Interviewer: The target is a DUF5988 family protein from Streptomyces: MSASQPNVILSGCSSPYFTETQRIRYVPDPDEKLKFFLGSHYEHFVPSPDWEVHDGLRLRVFVWERATRPAE

The starting binder is an antibody Fv: VH: EVQLVESGAEVKKPGASVKVSCKASGYSFLVYYIHWVRQAPGQRLEWMGWIFGFNGDTKYSQKFQDRVTITRDTSASTAYMELSSLRSEDTAIYYCARIPYPLRYTSSGTDEEAYPYWGQGTLVTVSS VL: QSALTQPASVSGSPGQSITISCTGTSSDVKLINFLSWFQQHPGKAPKLMLYDVTKRPSGVSSRFSGSKSGNTASLTISGLQAEDEADYYCSSYTESGSLVFGGGTKLTVL

This is the structural model for those sequences.
Amino acid sequence: MSASQPNVILSGCSSPYFTETQRIRYVPDPDEKLKFFLGSHYEHFVPSPDWEVHDGLRLRVFVWERATRPAE
Amino acid sequence: EVQLVESGAEVKKPGASVKVSCKASGYSFLVYYIHWVRQAPGQRLEWMGWIFGFNGDTKYSQKFQDRVTITRDTSASTAYMELSSLRSEDTAIYYCARIPYPLRYTSSGTDEEAYPYWGQGTLVTVSS
Amino acid sequence: QSALTQPASVSGSPGQSITISCTGTSSDVKLINFLSWFQQHPGKAPKLMLYDVTKRPSGVSSRFSGSKSGNTASLTISGLQAEDEADYYCSSYTESGSLVFGGGTKLTVL
Repeated sequence: MSASQPNVILSGCSSPYFTETQRIRYVPDPDEKLKFFLGSHYEHFVPSPDWEVHDGLRLRVFVWERATRPAE
Repeated sequence: EVQLVESGAEVKKPGASVKVSCKASGYSFLVYYIHWVRQAPGQRLEWMGWIFGFNGDTKYSQKFQDRVTITRDTSASTAYMELSSLRSEDTAIYYCARIPYPLRYTSSGTDEEAYPYWGQGTLVTVSS
Repeated sequence: QSALTQPASVSGSPGQSITISCTGTSSDVKLINFLSWFQQHPGKAPKLMLYDVTKRPSGVSSRFSGSKSGNTASLTISGLQAEDEADYYCSSYTESGSLVFGGGTKLTVL
């Protein structure tokens, strides 16, 4: 049950819909690359060695890598 | 089995305030936003604002920001919406909802991010 | 004055196909990229019919489909049935993180 707290913070995505409300997330495996769907694209994030503290919670920083399109 | 259960119907006089509760269960309250949306009789859905369960950050619609306060109690997994200085046009059903992130995680399994969940709605009647 | 504009009403006969449009303003054409459609019967909370413009949640009939072109998203209901009579809302997030609903479309099945 303790795994239900936010554990990552996303950064670096240039999409206008990547707002402050999208950055703090829970993911099952915070040590692996992440793929999110946003509209018609996948946005890819990679783990960094950095951490940030937000409201007393230590969050692993993930940095935007690239966008890809789903296969047609 | 995600559920949002709202408090019971309210009857208020103009000038009063109302506070509606929304108890969440079946998921971690801390990792999602709770939205408040109202609907006056025969009218469209109107977004009022949201709260993030983790840190209590809020955002309000410009229409309501002078009169609405959204709060939460993490130990009770409950969000609250308080609307002050009530007018007859505030007569409406007030919904809480857990609405998905636009940026949706696509990896496996039991990720509960995919779908919205709505409370049953709370009728607030403002009459003199 | 919603950022998402829908027709006020649409009607069709059983068995027909109908389409409900949802048009974003020219200044925020990206709203339609993350657009959801909700069905609402009287006295009920809205039910998700489509998300991300075209995706259908589990349990929603394949008669419901979505598309977009330019600044307009569309909900199409094929094989129209009496129980499809409801209000339909499009919804999306703004760039600032607010949620927006279209004005709603009343679907009447004649």

How does it sit?

Designer: The structures and binding effects here are all computed estimates that experiments would have to confirm. H: and L: mark the binder's heavy and light chains, target residues have no prefix, and numbering is sequential along each chain.

CDR-H3 pairs its backbone with the target strand at K35 and F37, while H:L103 lies among F18, Q22, F36, L38 and E43. The other heavy loops cover the N-terminal stretch, T21, I24 and the area around D55. The light chain mainly meets Y17 and F37.

Interviewer: Which way does binding move with H:L30E+L:F34W+L:K55M?

Designer: Originally H:L30 touches Q5, L:F34 lies against Y17, L38 and G39, and L:K55 rests on F37. Predicted binding deteriorates sharply, and no reliable pose emerges. Tryptophan may crowd its site, but the mutations cannot be judged separately. The start remains the incumbent, our best design so far and the basis for each mutant until it is beaten.

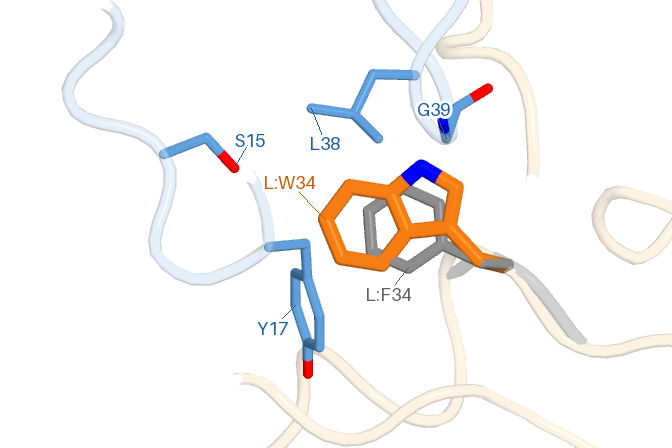
L:F34W is overlaid on the earlier pose near S15, Y17, L38 and G39, with the old side chain gray, the new one orange and target residues blue. Only one of the repeated predictions is pictured each time, with dashes for its possible hydrogen bonds; only those that persist from model to model count as bonds in the text.

Interviewer: Does H:F54V leave the antibody binding better or worse than the incumbent?

Designer: This CDR-H2 ring contacts P6, D55 and L57. The prediction is far worse, with no dependable placement. Valine is also hydrophobic, but probably too short to span that patch.

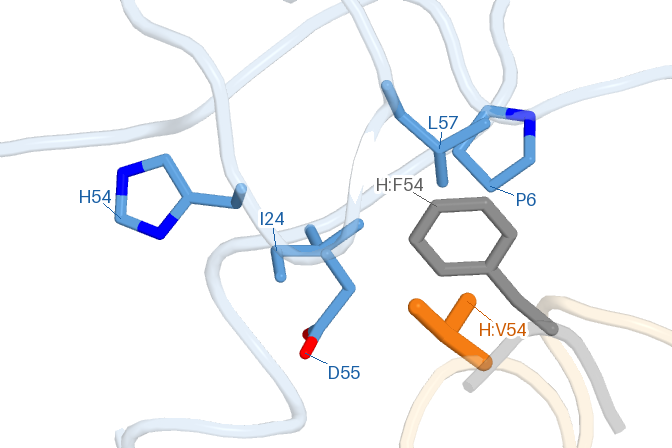
H:F54V is shown with target residues P6, I24, H54, D55 and L57.

Interviewer: After H:L30G, how well does the antibody bind?

Designer: The CDR-H1 leucine leans on Q5, and without it the antibody is expected to bind less well. Glycine makes no lasting contact, and other binder residues lose packing against I24, Q22 and L34. Removing the side chain may both uncover Q5 and make the loop floppier.

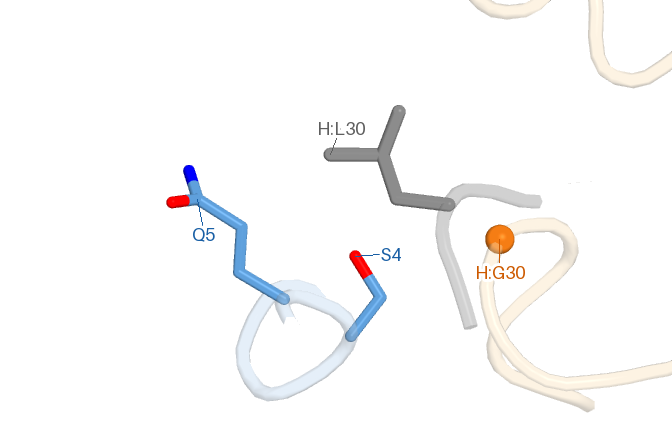
H:L30G is shown beside target residues S4 and Q5.

Interviewer: How does H:Y33K fare against the incumbent?

Designer: H:Y33, in CDR-H1, rests against the helical T21 and hydrogen-bonds to its backbone. The mutant fares far worse in the prediction and cannot be placed with confidence. A flexible, charged lysine is presumably a poor substitute for the ring's flat surface.

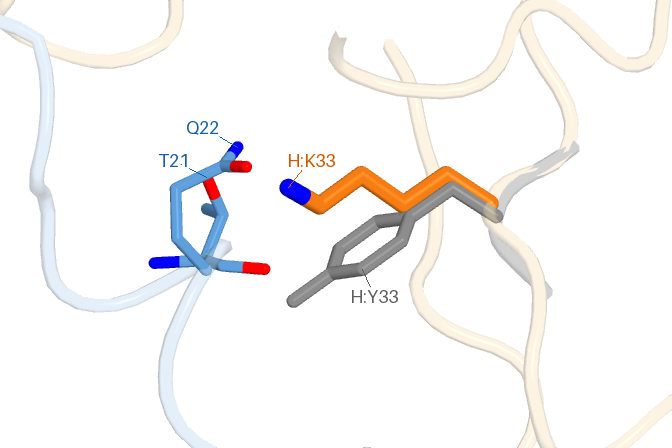
H:Y33K is overlaid on the earlier pose beside target residues T21 and Q22.

Interviewer: Would L:K30E tighten or loosen the grip?

Designer: This CDR-L1 lysine touches P16 and Y17, and its backbone hydrogen-bonds to Y17. The mutation is predicted to tighten the grip, making this the new incumbent. Glutamate keeps only the Y17 packing. Elsewhere, H:S107 gains hydrogen bonds to the K35 backbone, while H:T106 loses touch with F36 and Y42. The charge reversal may help, but the local contacts don't explain the gain.

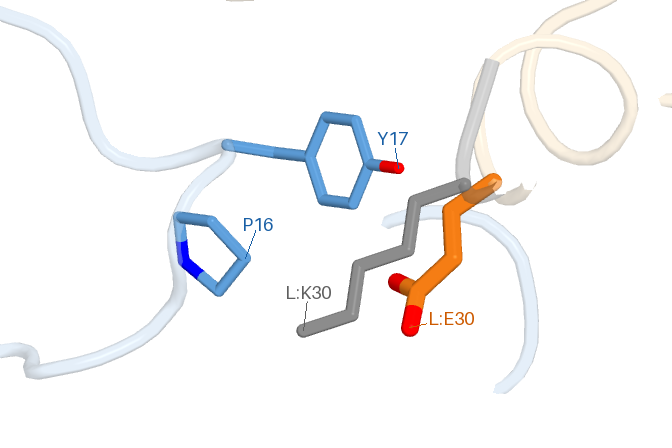
L:K30E is shown with target residues P16 and Y17.

Interviewer: In which direction does H:F52V+H:R104M+H:S107F take binding?

Designer: H:F52 touches I24, while H:R104 and H:S107 pair with the backbone at F37 and K35, the arginine also lying against F37. Computed binding goes steeply downward, leaving no trustworthy pose. Disturbed strand pairing or lost I24 packing could be responsible, though no mutation is isolated.

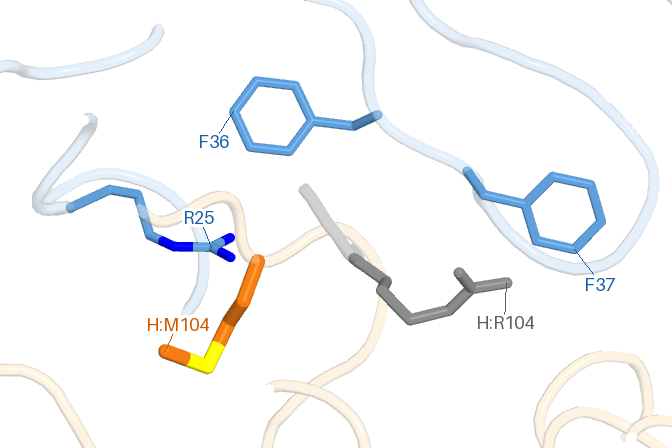
H:R104M is overlaid on the earlier pose near target residues R25, F36 and F37.

Interviewer: Is H:Y33L+H:R104V+H:E113G better or worse than the incumbent?

Designer: H:Y33 holds T21, H:R104 lies along F37, and H:E113 in CDR-H3 forms a salt bridge with R25. Modelled binding is much worse. Leucine only grazes T21 and Q22, valine keeps the backbone bond to F37 without the packing, and glycine gives up the salt bridge. Neighbouring contacts shift too, and any of these losses might contribute.

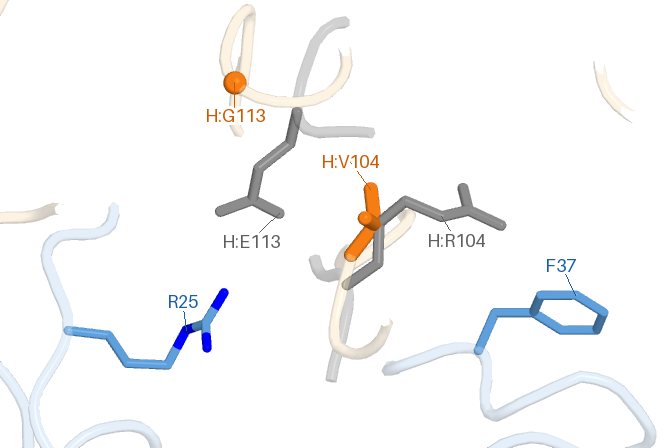
H:R104V+H:E113G is shown with target residues R25 and F37.

Interviewer: How well does it bind after H:S28R?

Designer: In the incumbent, this CDR-H1 serine sits against S2 and S4 and hydrogen-bonds to the S4 backbone. The mutant is expected to bind far less well. Arginine still touches S4 and reaches Y26 with packing and a hydrogen bond, but loses S2 and the bond to S4. A small polar residue seems better suited to holding the target's N-terminus.

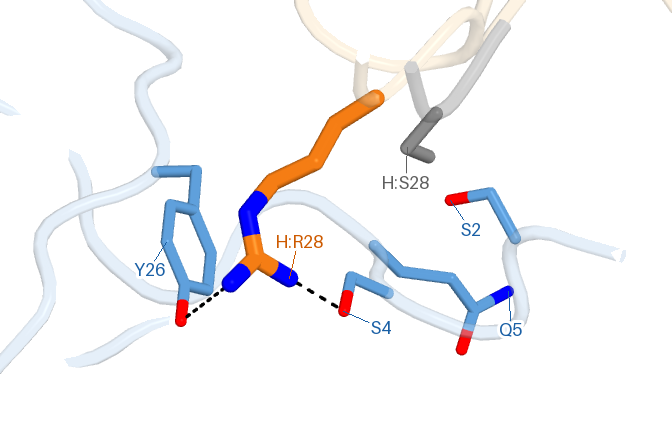
H:S28R is shown with target residues S2, S4, Q5 and Y26.

Interviewer: How does H:Y101F+H:T106V+L:G97D fare?

Designer: In CDR-H3, H:Y101 touches R25, and H:T106 bonds to the K35 backbone and touches F37. L:G97, in CDR-L3, just brushes T21. The mutant is predicted to fare better and becomes the incumbent.

H:F101 now lies on T21 and Q22. H:V106 gives up the hydroxyl's bond but keeps the backbone pairing, nestling against K35, F36, F37 and Y42. L:D97 packs against and hydrogen-bonds to T19 and T21. Meanwhile H:P102 loses its Q22 packing and H:S107 its backbone pairing. Valine plausibly suits the aromatic surroundings, and aspartate the threonines, but the credit belongs to the set.

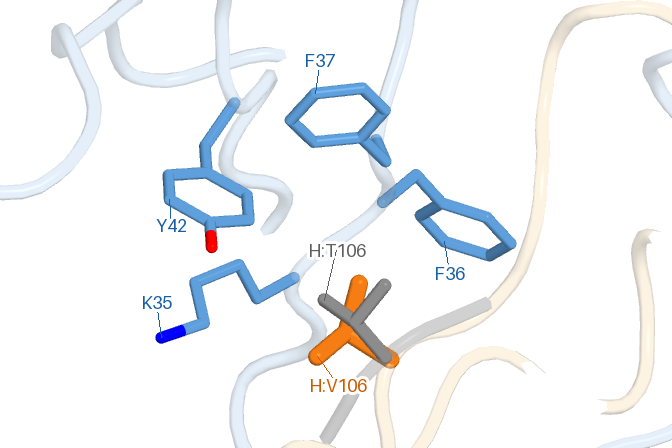
H:T106V is shown with target residues K35, F36, F37 and Y42.

Interviewer: Would L:E95Y tighten or loosen the hold?

Designer: That CDR-L3 glutamate touches Y17. The prediction is likely neither, so the incumbent stays. Tyrosine contacts P16 as well as Y17, which suggests that extra coverage here adds little.

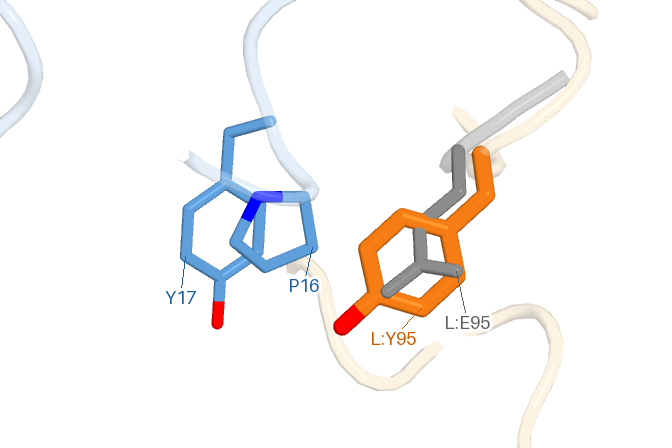
L:E95Y is shown beside target residues P16 and Y17.

Interviewer: Which way does binding go with H:L103Y?

Designer: The leucine sits among F18, Q22, F36 and L38, with its backbone bonded to Q22 and R25. Predicted binding deteriorates greatly. Tyrosine picks up Y17 but loses the F36 contact and the bond to Q22. This largely hydrophobic pocket probably has trouble accommodating a longer ring with a polar tip.

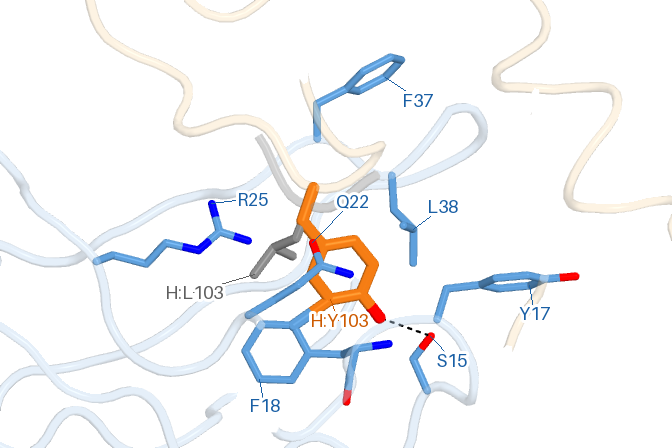
H:L103Y is shown with target residues including Y17, F18, Q22, R25 and L38.

Interviewer: Where does H:L30F leave the antibody relative to the incumbent?

Designer: The leucine still rests on Q5. Computed binding looks about equal, so leucine stays. Phenylalanine keeps Q5 and adds A3. Taken with the glycine mutant, this suggests that a side chain covering Q5 is useful, while further bulk brings little.

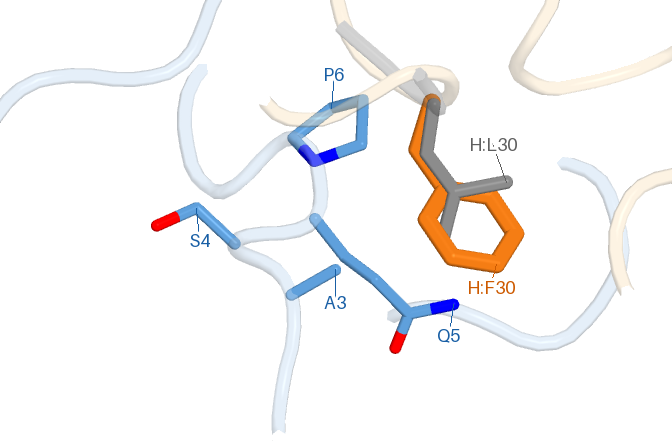
H:L30F is shown with target residues A3, S4, Q5 and P6.

Interviewer: After H:P102L, how well does it bind?

Designer: This CDR-H3 proline only skims Q22, F37 and L38 in the incumbent. The mutant is expected to bind better, and it takes over. Leucine lies against Y17, and its backbone hydrogen-bonds to Q22. H:F54 also gains H54, H:F101 gains R25, and H:L103 reaches F45. Unlike proline, leucine has a backbone NH to donate, and its greater freedom may help the loop settle.

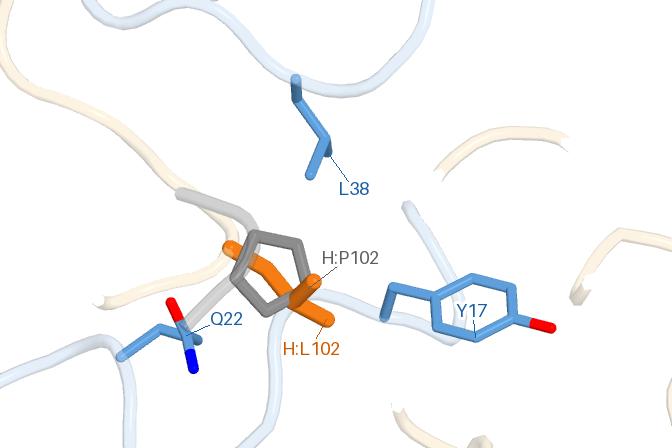
H:P102L is shown with target residues Y17, Q22 and L38.

Interviewer: How does H:L102V+H:R104Q+L:D97G compare with that incumbent?

Designer: H:L102 engages Y17 and Q22, H:R104 holds F37, and L:D97 bonds to T19 and T21. The mutant fares far worse in the prediction, with no convincing pose. Glycine cannot make aspartate's side-chain bonds, which may matter, but either CDR-H3 mutation could also be responsible.

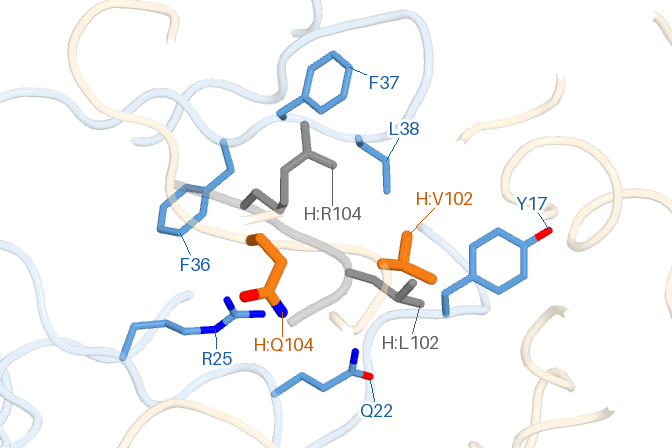
H:L102V+H:R104Q is shown with target residues Y17, Q22, R25, F36, F37 and L38.

Interviewer: Would H:W50N tighten or loosen the grip?

Designer: This CDR-H2 tryptophan touches T21. The modelled grip is about the same, and the incumbent stands. Asparagine has no persistent contact, and H:F54 loses H54. However, H:F52 gains P6, and H:S107 and L:D28 form hydrogen bonds to the K35 backbone and Y17, respectively. Either these compensate or the tryptophan contributes little.

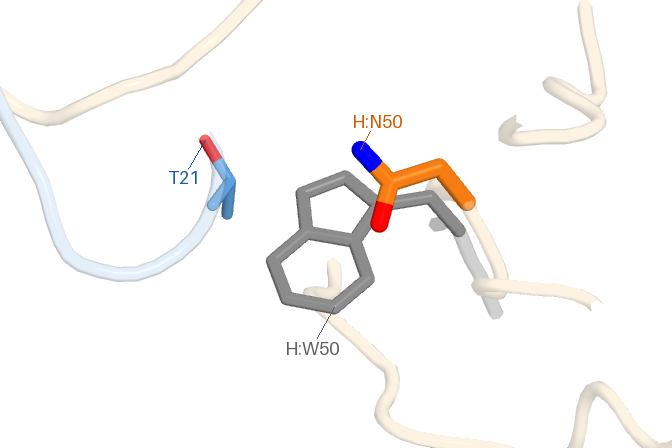
H:W50N is shown beside target residue T21.

Interviewer: In which direction does L:D52N move binding?

Designer: This CDR-L2 aspartate makes only glancing contact with F37. Predicted binding drops steeply, and the pose becomes uncertain. The mutation removes a charge while roughly preserving shape, but the contacts don't explain so large an effect.

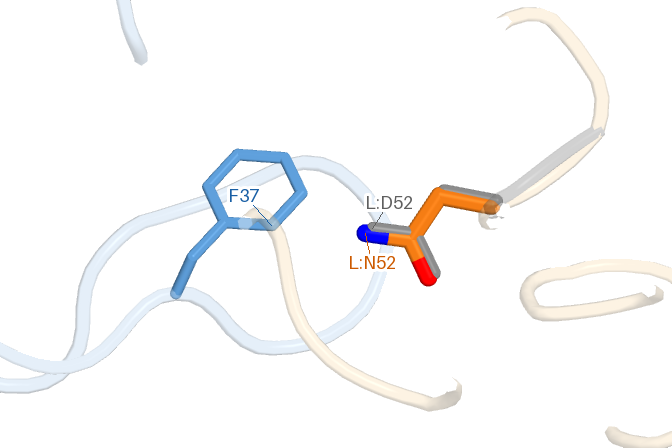
L:D52N is overlaid on the earlier pose beside target residue F37.

Interviewer: Which design comes out best overall?

Designer: The one carrying H:Y101F+H:P102L+H:T106V+L:K30E+L:G97D. It is predicted to bind far better than the start, with a confidently modelled interface.

Its sequence is: VH: EVQLVESGAEVKKPGASVKVSCKASGYSFLVYYIHWVRQAPGQRLEWMGWIFGFNGDTKYSQKFQDRVTITRDTSASTAYMELSSLRSEDTAIYYCARIPFLLRYVSSGTDEEAYPYWGQGTLVTVSS VL: QSALTQPASVSGSPGQSITISCTGTSSDVELINFLSWFQQHPGKAPKLMLYDVTKRPSGVSSRFSGSKSGNTASLTISGLQAEDEADYYCSSYTESDSLVFGGGTKLTVL

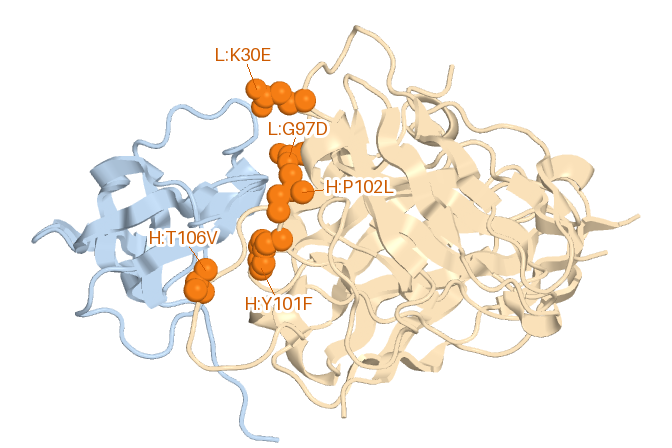
The final complex is shown with the target pale blue, the binder pale orange and side chains that differ from the start as orange spheres.

Interviewer: What does this target want from a binder?

Designer: The predictions favor a CDR-H3 that pairs its backbone with K35 and F37, fits leucine H:L103 into the pocket lined by F18, F36 and L38, and has leucine rather than proline at H:102, beside Y17 and Q22. As a set, they favor aromatic H:F101, small hydrophobic H:V106 against the strand, and L:D97 accepting hydrogen bonds from T19 and T21.

Around that core, they favor small polar H:S28 at S4, aromatic H:Y33 at T21, a ring at H:54 spanning P6 and L57, and acidic residues at L:30 and L:52, although the reason for those acids is unclear. Leucine or phenylalanine serves at H:30, and H:W50N and L:E95Y appear tolerated.

They argue against tyrosine at H:103, arginine at H:28, lysine at H:33, valine at H:54, glycine at H:30 and asparagine at L:52. Keeping H:R104 is prudent too, since every mutant replacing it is predicted to bind far worse, though always alongside other mutations.